# Fitting a minibinder to a DUF4325 domain

A surface that mixes charged and greasy side chains poses an awkward problem. Covering hydrocarbon is favorable, but covering a charge strips it of water, a cost that a polar partner must repay. Our site, on a bacterial DUF4325 domain-containing protein, has this mixed character.

The target sequence: MTLPIDLKEILRQTVADGYGDLVTRRTGQAVRSGIERILSRLDGETVLIDFGSVRCLDLSCADEIVGRLLRERAQERSFVLLNVDDGHREAIEFVLERNNLAALAKTKSGELQILGTLSEPARRAFAALVRLGEATAEELAQETSLPPESAGELLEELCRLRLVLRAAGRYRAPVR

The starting minibinder, 72 residues long: DRLRRYLERDAEHFLERAARALGRDLSTISPEELLAFLERELSDDDFDDFPGGGRERFIRAVRARYRERVRA

Modelled complex:
């Protein structure tokens, strides 16, 4: 069972009154430790991190909460960043680009975006997969007019990055 | 310069955090109080992602933004 990790709740435990200011590395470290504690009790493959109550997000906090988490846990879990606004995205993308990482985000309007470093063919393949909902490599190839081998390689790249899940030869985004 | 823009943005965020944490309008917070808050809340590793004297550059950015905000 995958429940969203609410950064507001974690922040309230570490900063009195819960203003939603993810500012300073110490704050980011405390929040990341809270996330890690929750993760130690969850078996889910997909982790949802909710930015909806975050007012400010500086680079140090983005690095601790998103950068460090992806570097250390991406082989175990697929992370999805929920309710990311433009200010959040600016900080998160800077951190991801510096670390040559990519992460899946969902805006408040429900739009799925891949933030950070990813090749344009892989971005297009992901967009096509989202349109299909769930697909085999062959179905993706038809949708994108790619050779099946090329579509399969792109889907496997996305799986290695934990941006796409695979089961029984079918691929899908970790969230809808 | 992208780095300068990010430092200025983070300095603004820090000022907003300081005002909210202290429960006061920024215009009522003295430079000495702001510096004390900065020294209490930041460590050297807050600047590891910024090359070339990140701490001093950040403090300068915070002071510049503070002066602009209280002047307005």
């Amino acid at each position: 069972m995958t429940l969203p990790i609410d950064l507001k709740e974690i922040l309230r435990q570490t900063v009195a009154d819960g203003y939603g200011d993810l500012v300073t590395r110490r704050t980011g470290q405390a929040v990341r430790s809270g996330i890690e504690r929750i993760l130690s009790r969850l078996d889910g493959e997909t982790v949802l991190i909710d930015f909806g109550s975050v007012r400010c997000l500086d680079l140090s906090c983005a690095d601790e909460i998103v950068g460090r988490l992806l570097r250390e846990r991406a082989q175990e879990r697929s992370f999805v960043l929920l309710n990311v606004d433009d200010g959040h995205r600016e900080a998160i993308e800077f951190v991801l680009e510096r670390n040559n990482l990519a992460a899946l985000a969902k805006t408040k309007s429900g739009e799925l975006q891949i933030l950070g470093t990813l090749s344009e063919p892989a971005r297009r393949a992901f967009a096509a997969l989202v349109r299909l909902g769930e697909a085999t490599a062959e179905e993706l190839a038809q949708e994108t007019s790619l050779p099946p081998e090329s579509a399969g390689e792109l889907l496997e790249e996305l799986c290695r990055l934990r941006l796409v899940l695979r089961a029984a030869g079918r691929y899908r985004a970790p969230v809808r | 310069d992208r780095l300068r823009r990010y430092l200025e943005r983070d300095a603004e965020h820090f000022l907003e955090r300081a005002a909210r944490a202290l429960g006061r309008d920024l215009s009522t917070i003295s430079p000495e109080e702001l510096l004390a808050f900065l020294e209490r809340e930041l460590s050297d590793d807050d600047f590891d992602d910024f090359p070339g004297g990140g701490r001093e550059r950040f403090i300068r950015a915070v002071r510049a933004r503070y002066r602009e905000r209280v002047r307005a």

The binder meets the target mainly through helix 1 and a loop after helix 2. Each step alters the parent, the best design so far, and is compared with it. All structures and outcomes here are computed predictions, untested by experiment.

## Helix 1 and the target's loops

Step 1 changes R to Y at position 9 and F to I at 14, both in helix 1, and E to K at 41 in helix 2. R9 hydrogen bonds to the backbone of target L57, F14 rests on target V23, and E41 grazes target T24 and R26. Predicted affinity decreases sharply relative to the parent. No reliable bound arrangement emerges, so we cannot tell which change is responsible.

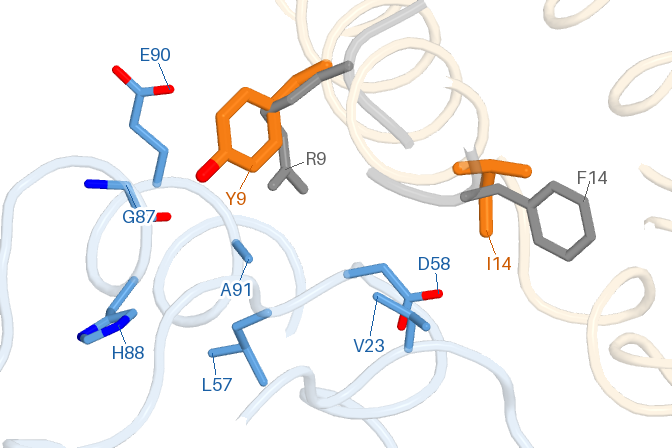
R to Y at 9 and F to I at 14 near target V23 and L57, with old side chains gray, new ones orange and target residues blue. Throughout, dashed lines are the polar contacts of just the one model drawn; only those that persist from model to model count as bonds in the text.

Step 2 changes A to R at position 21, a helix 1 site with no persistent target contact. In silico, this should raise affinity. R21 hydrogen bonds to the backbone of target V15 and A16, probably because its long side chain reaches carbonyls that alanine cannot. This design becomes the parent.

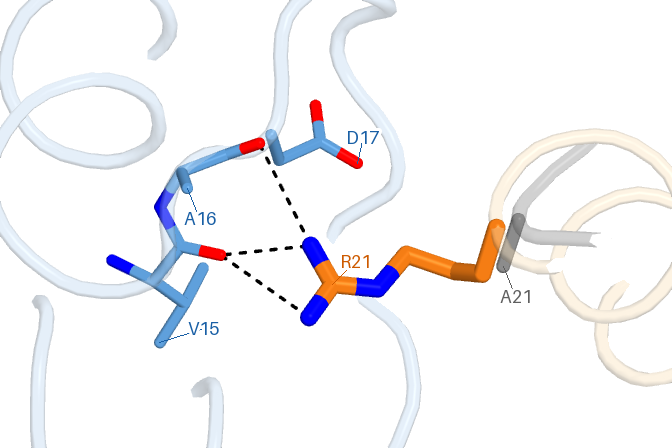
A to R at 21, with target V15, A16 and D17.

Step 3 changes R to E at position 20 in helix 1. R20 lies against target Y19 and forms a salt bridge with target D21, although the positive target R55 is also close. The computed verdict is greatly reduced binding. The binder has no dependable placement, plausibly because an acid now faces D21.

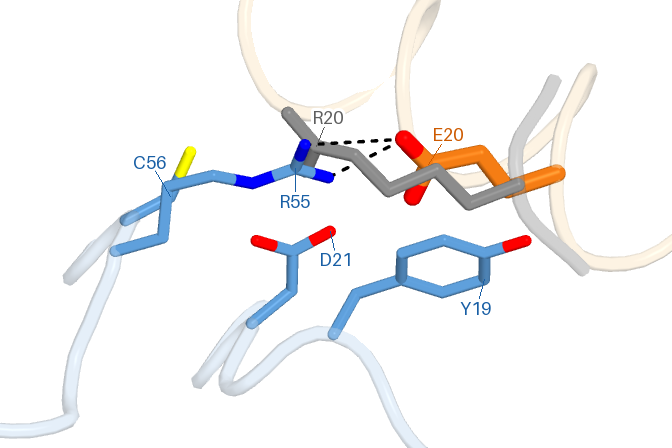
R to E at 20, with target Y19, D21 and R55.

Step 4 changes H to V at position 13, R to W at 20, and S to K at 43 in the loop. H13 contacts target C56, R20 engages target Y19 and D21, and S43 brushes target R25 and R26. The binder is now predicted to bind far less readily, and its position is uncertain. Tryptophan cannot form the salt bridge, but the other changes may share the blame.

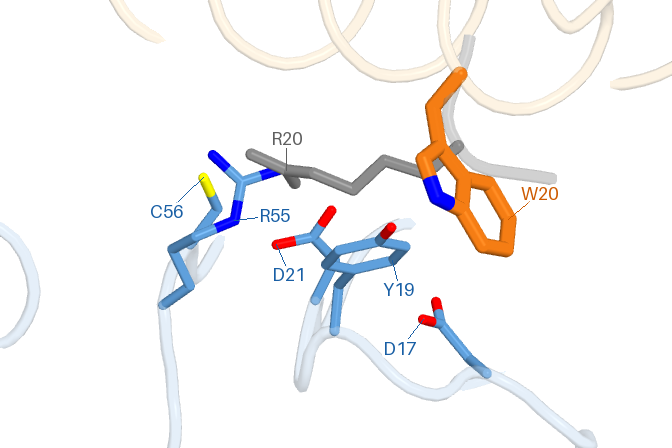
R to W at 20, with target Y19, D21, R55 and C56.

Step 5 changes R to K at position 20, exchanging one cation for another beside target Y19 and D21. Once lysine is introduced, the design is expected to be a much weaker binder, with no trustworthy complex. Charge alone seems insufficient. Arginine's flat guanidinium group can lie against a ring while donating hydrogen bonds to a carboxylate, which lysine imitates poorly.

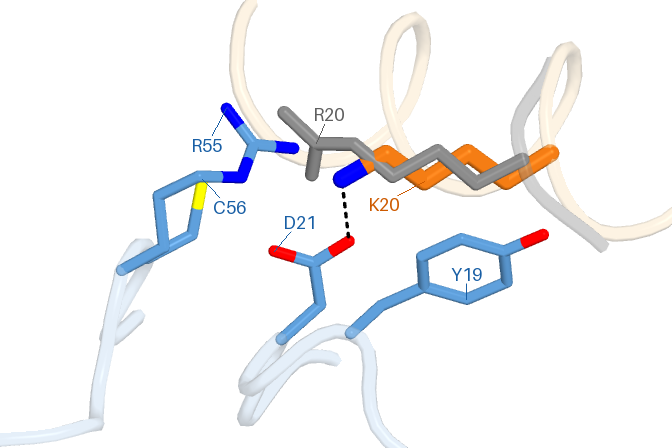
K in place of R at 20, with target Y19, D21 and R55.

Step 6 changes R to A at position 20, removing most of the side chain that meets target Y19 and D21. With this change, modelled recognition of the target deteriorates severely, and again no convincing placement appears. Alanine adds neither bulk nor charge, so the loss of arginine's own contacts is the likely cause. The parent from step 2 stands.

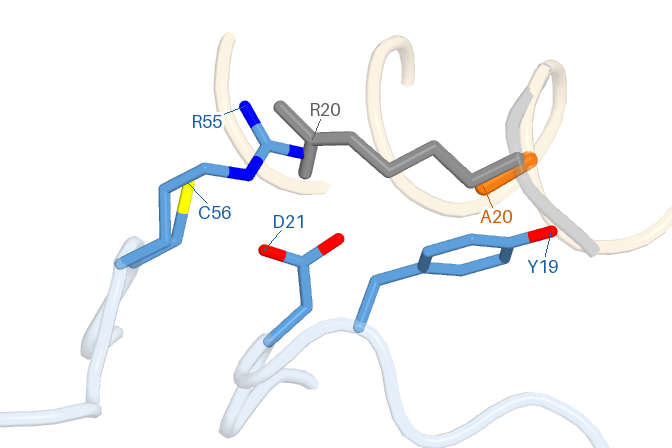
R to A at 20, with target Y19, D21 and C56.

## The binder's loop and the middle of helix 1

Step 7 changes R to L at position 17 in helix 1 and D to L at 49 in the loop. R17 lies against target D21 and V23, hydrogen bonding to the V23 backbone and to T27. D49 touches target R98 but sits near the like charge of target D63. Predicted affinity increases greatly.

L17 keeps the packing on D21 and V23 without the hydrogen bonds, while L49 nestles among target L59, D63, F94 and R98. Replacing a repelled acid with hydrocarbon beside L59 and F94 is an attractive explanation, though neither change is tested alone. Elsewhere, binder E41 gains a salt bridge with target R26, and binder F14 leaves target V23. Both leucines carry forward.

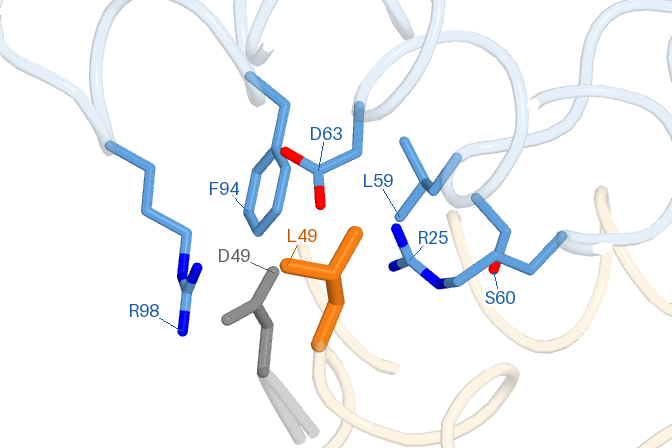
D to L at 49, with target L59, D63, F94 and R98.

Step 8 changes L to F at position 3 in helix 1 and E to R at 41. L3 rests on target F94, and E41 pairs with target R26. In silico, the two changes should not appreciably alter affinity. F3 still meets F94, while R41 loses the salt bridge and only skims target T24. Either both effects are small or they cancel. The parent stays.

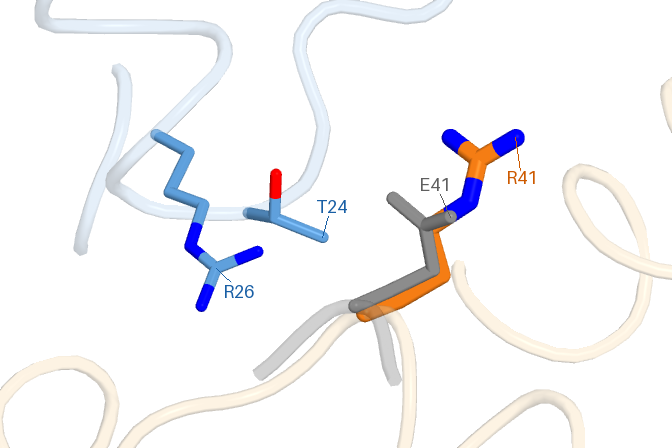
E to R at 41, with target T24 and R26.

Step 9 changes D to Y at position 10 in helix 1 and R to Y at 40 in helix 2. D10 contacts target L59 and the like-charged D58, and hydrogen bonds to the L59 backbone. R40 hardly reaches target R26. The predicted verdict is much reduced binding.

Y10 touches target V23, C56 and D58 and hydrogen bonds to D58, but gives up the bond to L59. Y40 makes no lasting contact, and binder Y6 shifts away from target E90 and F94. The bulky ring at 10 may displace the helix, although position 40 could also contribute.

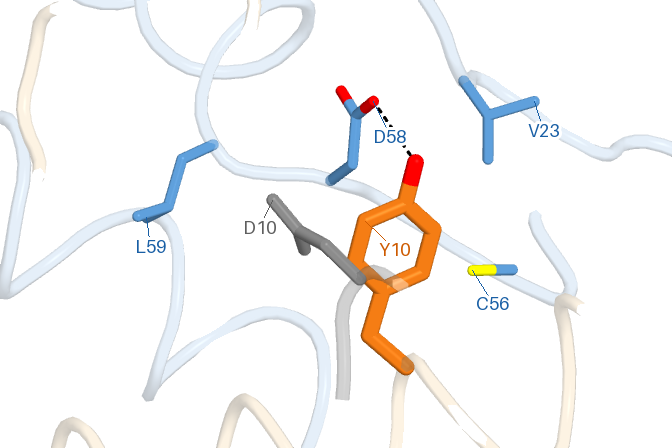
D to Y at 10, with target V23, C56, D58 and L59.

Step 10 changes D to E at position 48, a loop residue that only grazes target R98. The binder is expected to bind about as before. The longer E48 forms a salt bridge with target R25, but such pairs often gain little over contact with water. The change is not kept.

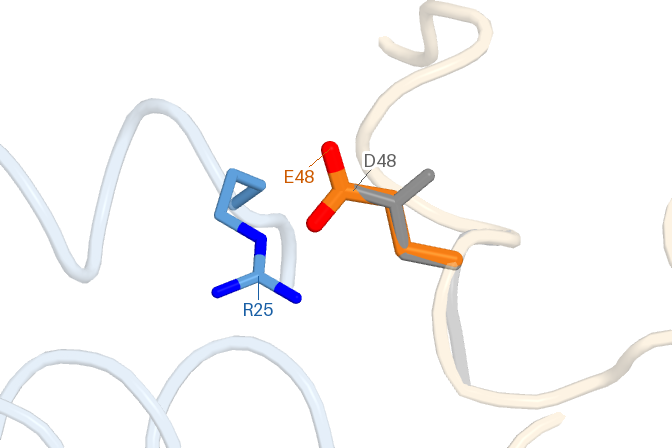
D to E at 48, with target R25.

## Along the face of helix 1

Step 11 changes R to I at position 20, where arginine still meets target Y19 and D21. With isoleucine in place, the design becomes a weaker binder in the prediction. I20 retains the Y19 contact but no salt bridge, and binder L17 also loses touch with target D21. Packing alone apparently cannot replace arginine. The complex does persist, but the parent differs from that of steps 3 to 6, so isoleucine need not be the better substitute.

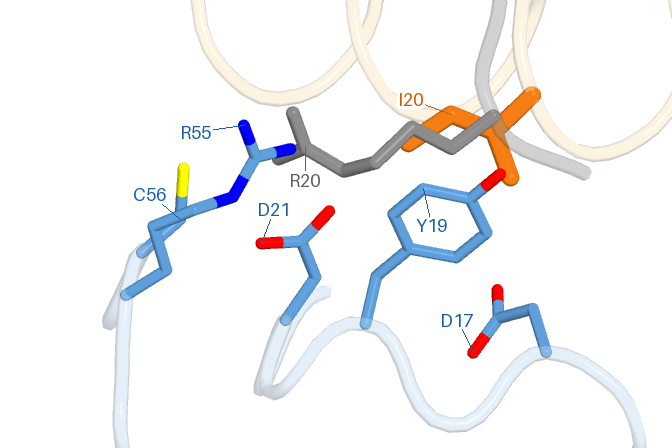
R to I at 20, with target Y19, D21 and R55.

Step 12 changes E to L at position 16 and L to I at 17. E16 lies against target C56, and L17 against target D21 and V23. With both changes made, predicted recognition deteriorates. L16 scarcely reaches C56, I17 keeps the same partners, and binder H13 loses contact with target D58. Isoleucine's branching near the backbone may suit this helix less well, but the two changes cannot be separated.

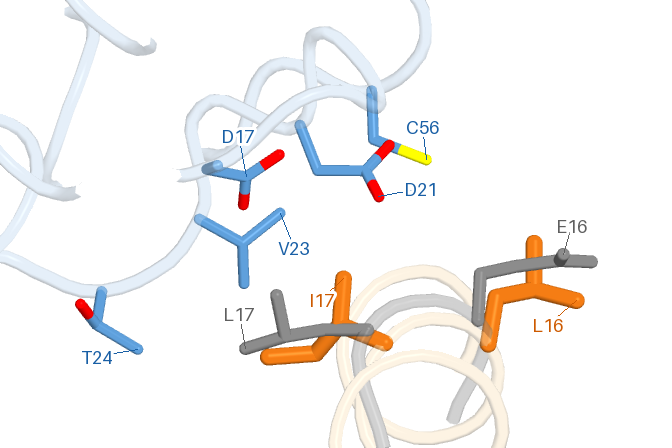
L to I at 17 and E to L at 16, with target D21, V23 and C56.

Step 13 changes L to Y at position 17 alone, again at the contact with target D21 and V23. Computed affinity increases over the parent. Y17 keeps both partners and extends to target T24, suggesting that a broad ring covers this stretch better than leucine does. This design is the new parent.

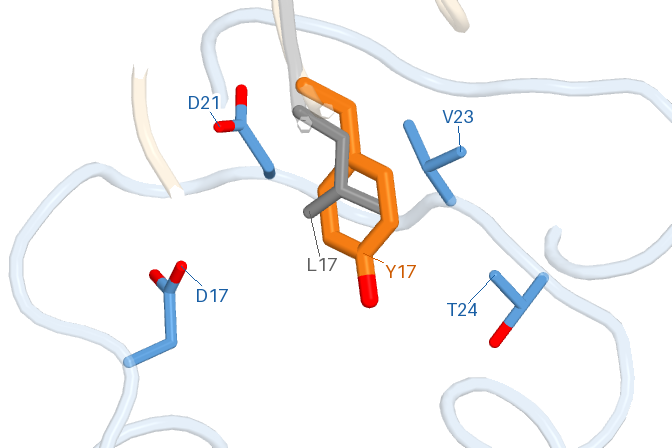
L to Y at 17, with target D21, V23 and T24.

Step 14 changes Y to L at position 6, E to D at 16, and G to P at 52 in the loop. Y6 contacts target L59, E90 and F94, E16 touches target C56, and G52 has no regular partner. In silico, this combination should raise affinity.

L6 fits against target E90, A91 and F94. Binder R2 and L3 gain packing on F94, and the backbone of binder L49 hydrogen bonds to target R98. D16 only brushes C56, and P52 stays clear of the target. The smaller leucine may let the helix settle closer, and proline may stiffen the loop, but neither effect is isolated. All three changes carry forward.

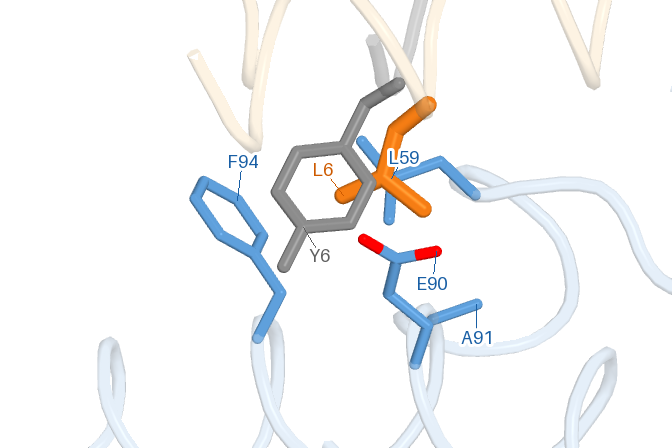
Y to L at 6, with target L59, E90, A91 and F94.

Step 15 changes Y to F at position 17, deleting the hydroxyl from the ring that covers target D21, V23 and T24. The modelled verdict is essentially unchanged binding. F17 keeps V23 and T24 while losing D21, so the ring probably matters more than its hydroxyl. The parent retains tyrosine.

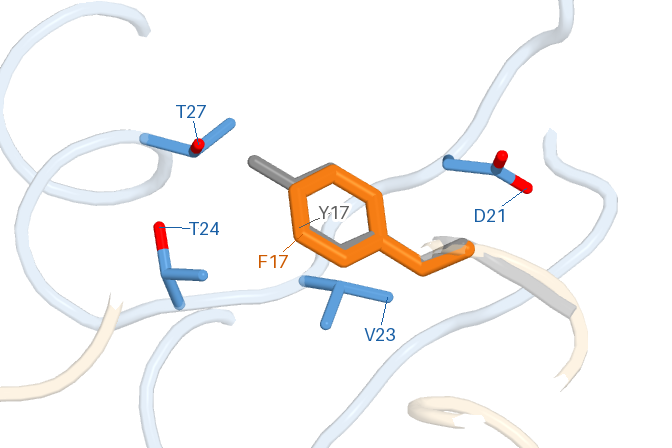
Y to F at 17, with target D21, V23 and T24.

## The loop beside target R25

Step 16 changes D to S at position 46. D46 lies against target R25 and hydrogen bonds to its backbone. The binder is now predicted to bind less readily. S46 makes only glancing contact with target R25 and S60, while binder L42 leaves target T24 and binder L49 moves from target L59 toward F94. Aspartate probably anchors the loop in a way that the shorter, neutral serine cannot.

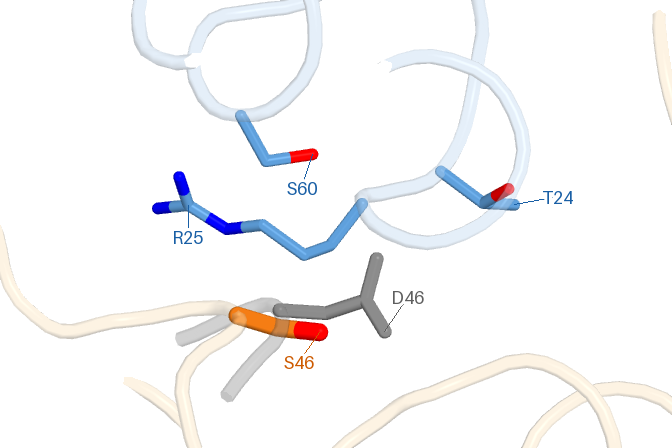
D to S at 46, with target T24, R25 and S60.

## The interface as a whole

The best design comes from step 14. It is predicted to bind far better than the start, with a confidently modelled interface, and carries L6, D16, Y17, R21, L49 and P52.

Its sequence: DRLRRLLERDAEHFLDYAARRLGRDLSTISPEELLAFLERELSDDDFDLFPPGGRERFIRAVRARYRERVRA

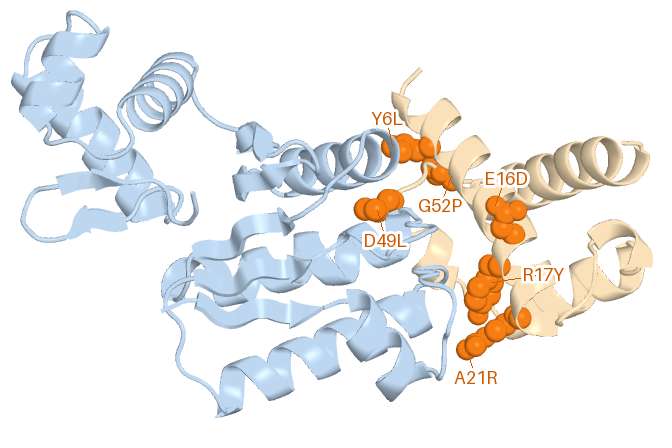
The final complex, with the target pale blue, the binder pale orange, and side chains that differ from the start as orange spheres.

The predictions favor specific polar anchors combined with hydrophobic cover. Binder position 20 calls for arginine against target Y19 and D21, and even lysine fails to replace it. Arginine at 21 reaches the target backbone at V15, and aspartate at 46 holds the backbone of target R25. Position 17 prefers an aromatic ring, Y or F, over target V23 and T24. Leucines at 6 and 49 suit the patch around target L59 and F94, although each arrives alongside other changes.

The same predictions argue against replacing R20 or trimming D46 to serine and, less directly, against a bulky ring at 10 or an acid at 49 near target D63. They show no clear reward for an added salt bridge from position 48. At this site, a charged side chain seems most useful when its shape also fits the groups around it.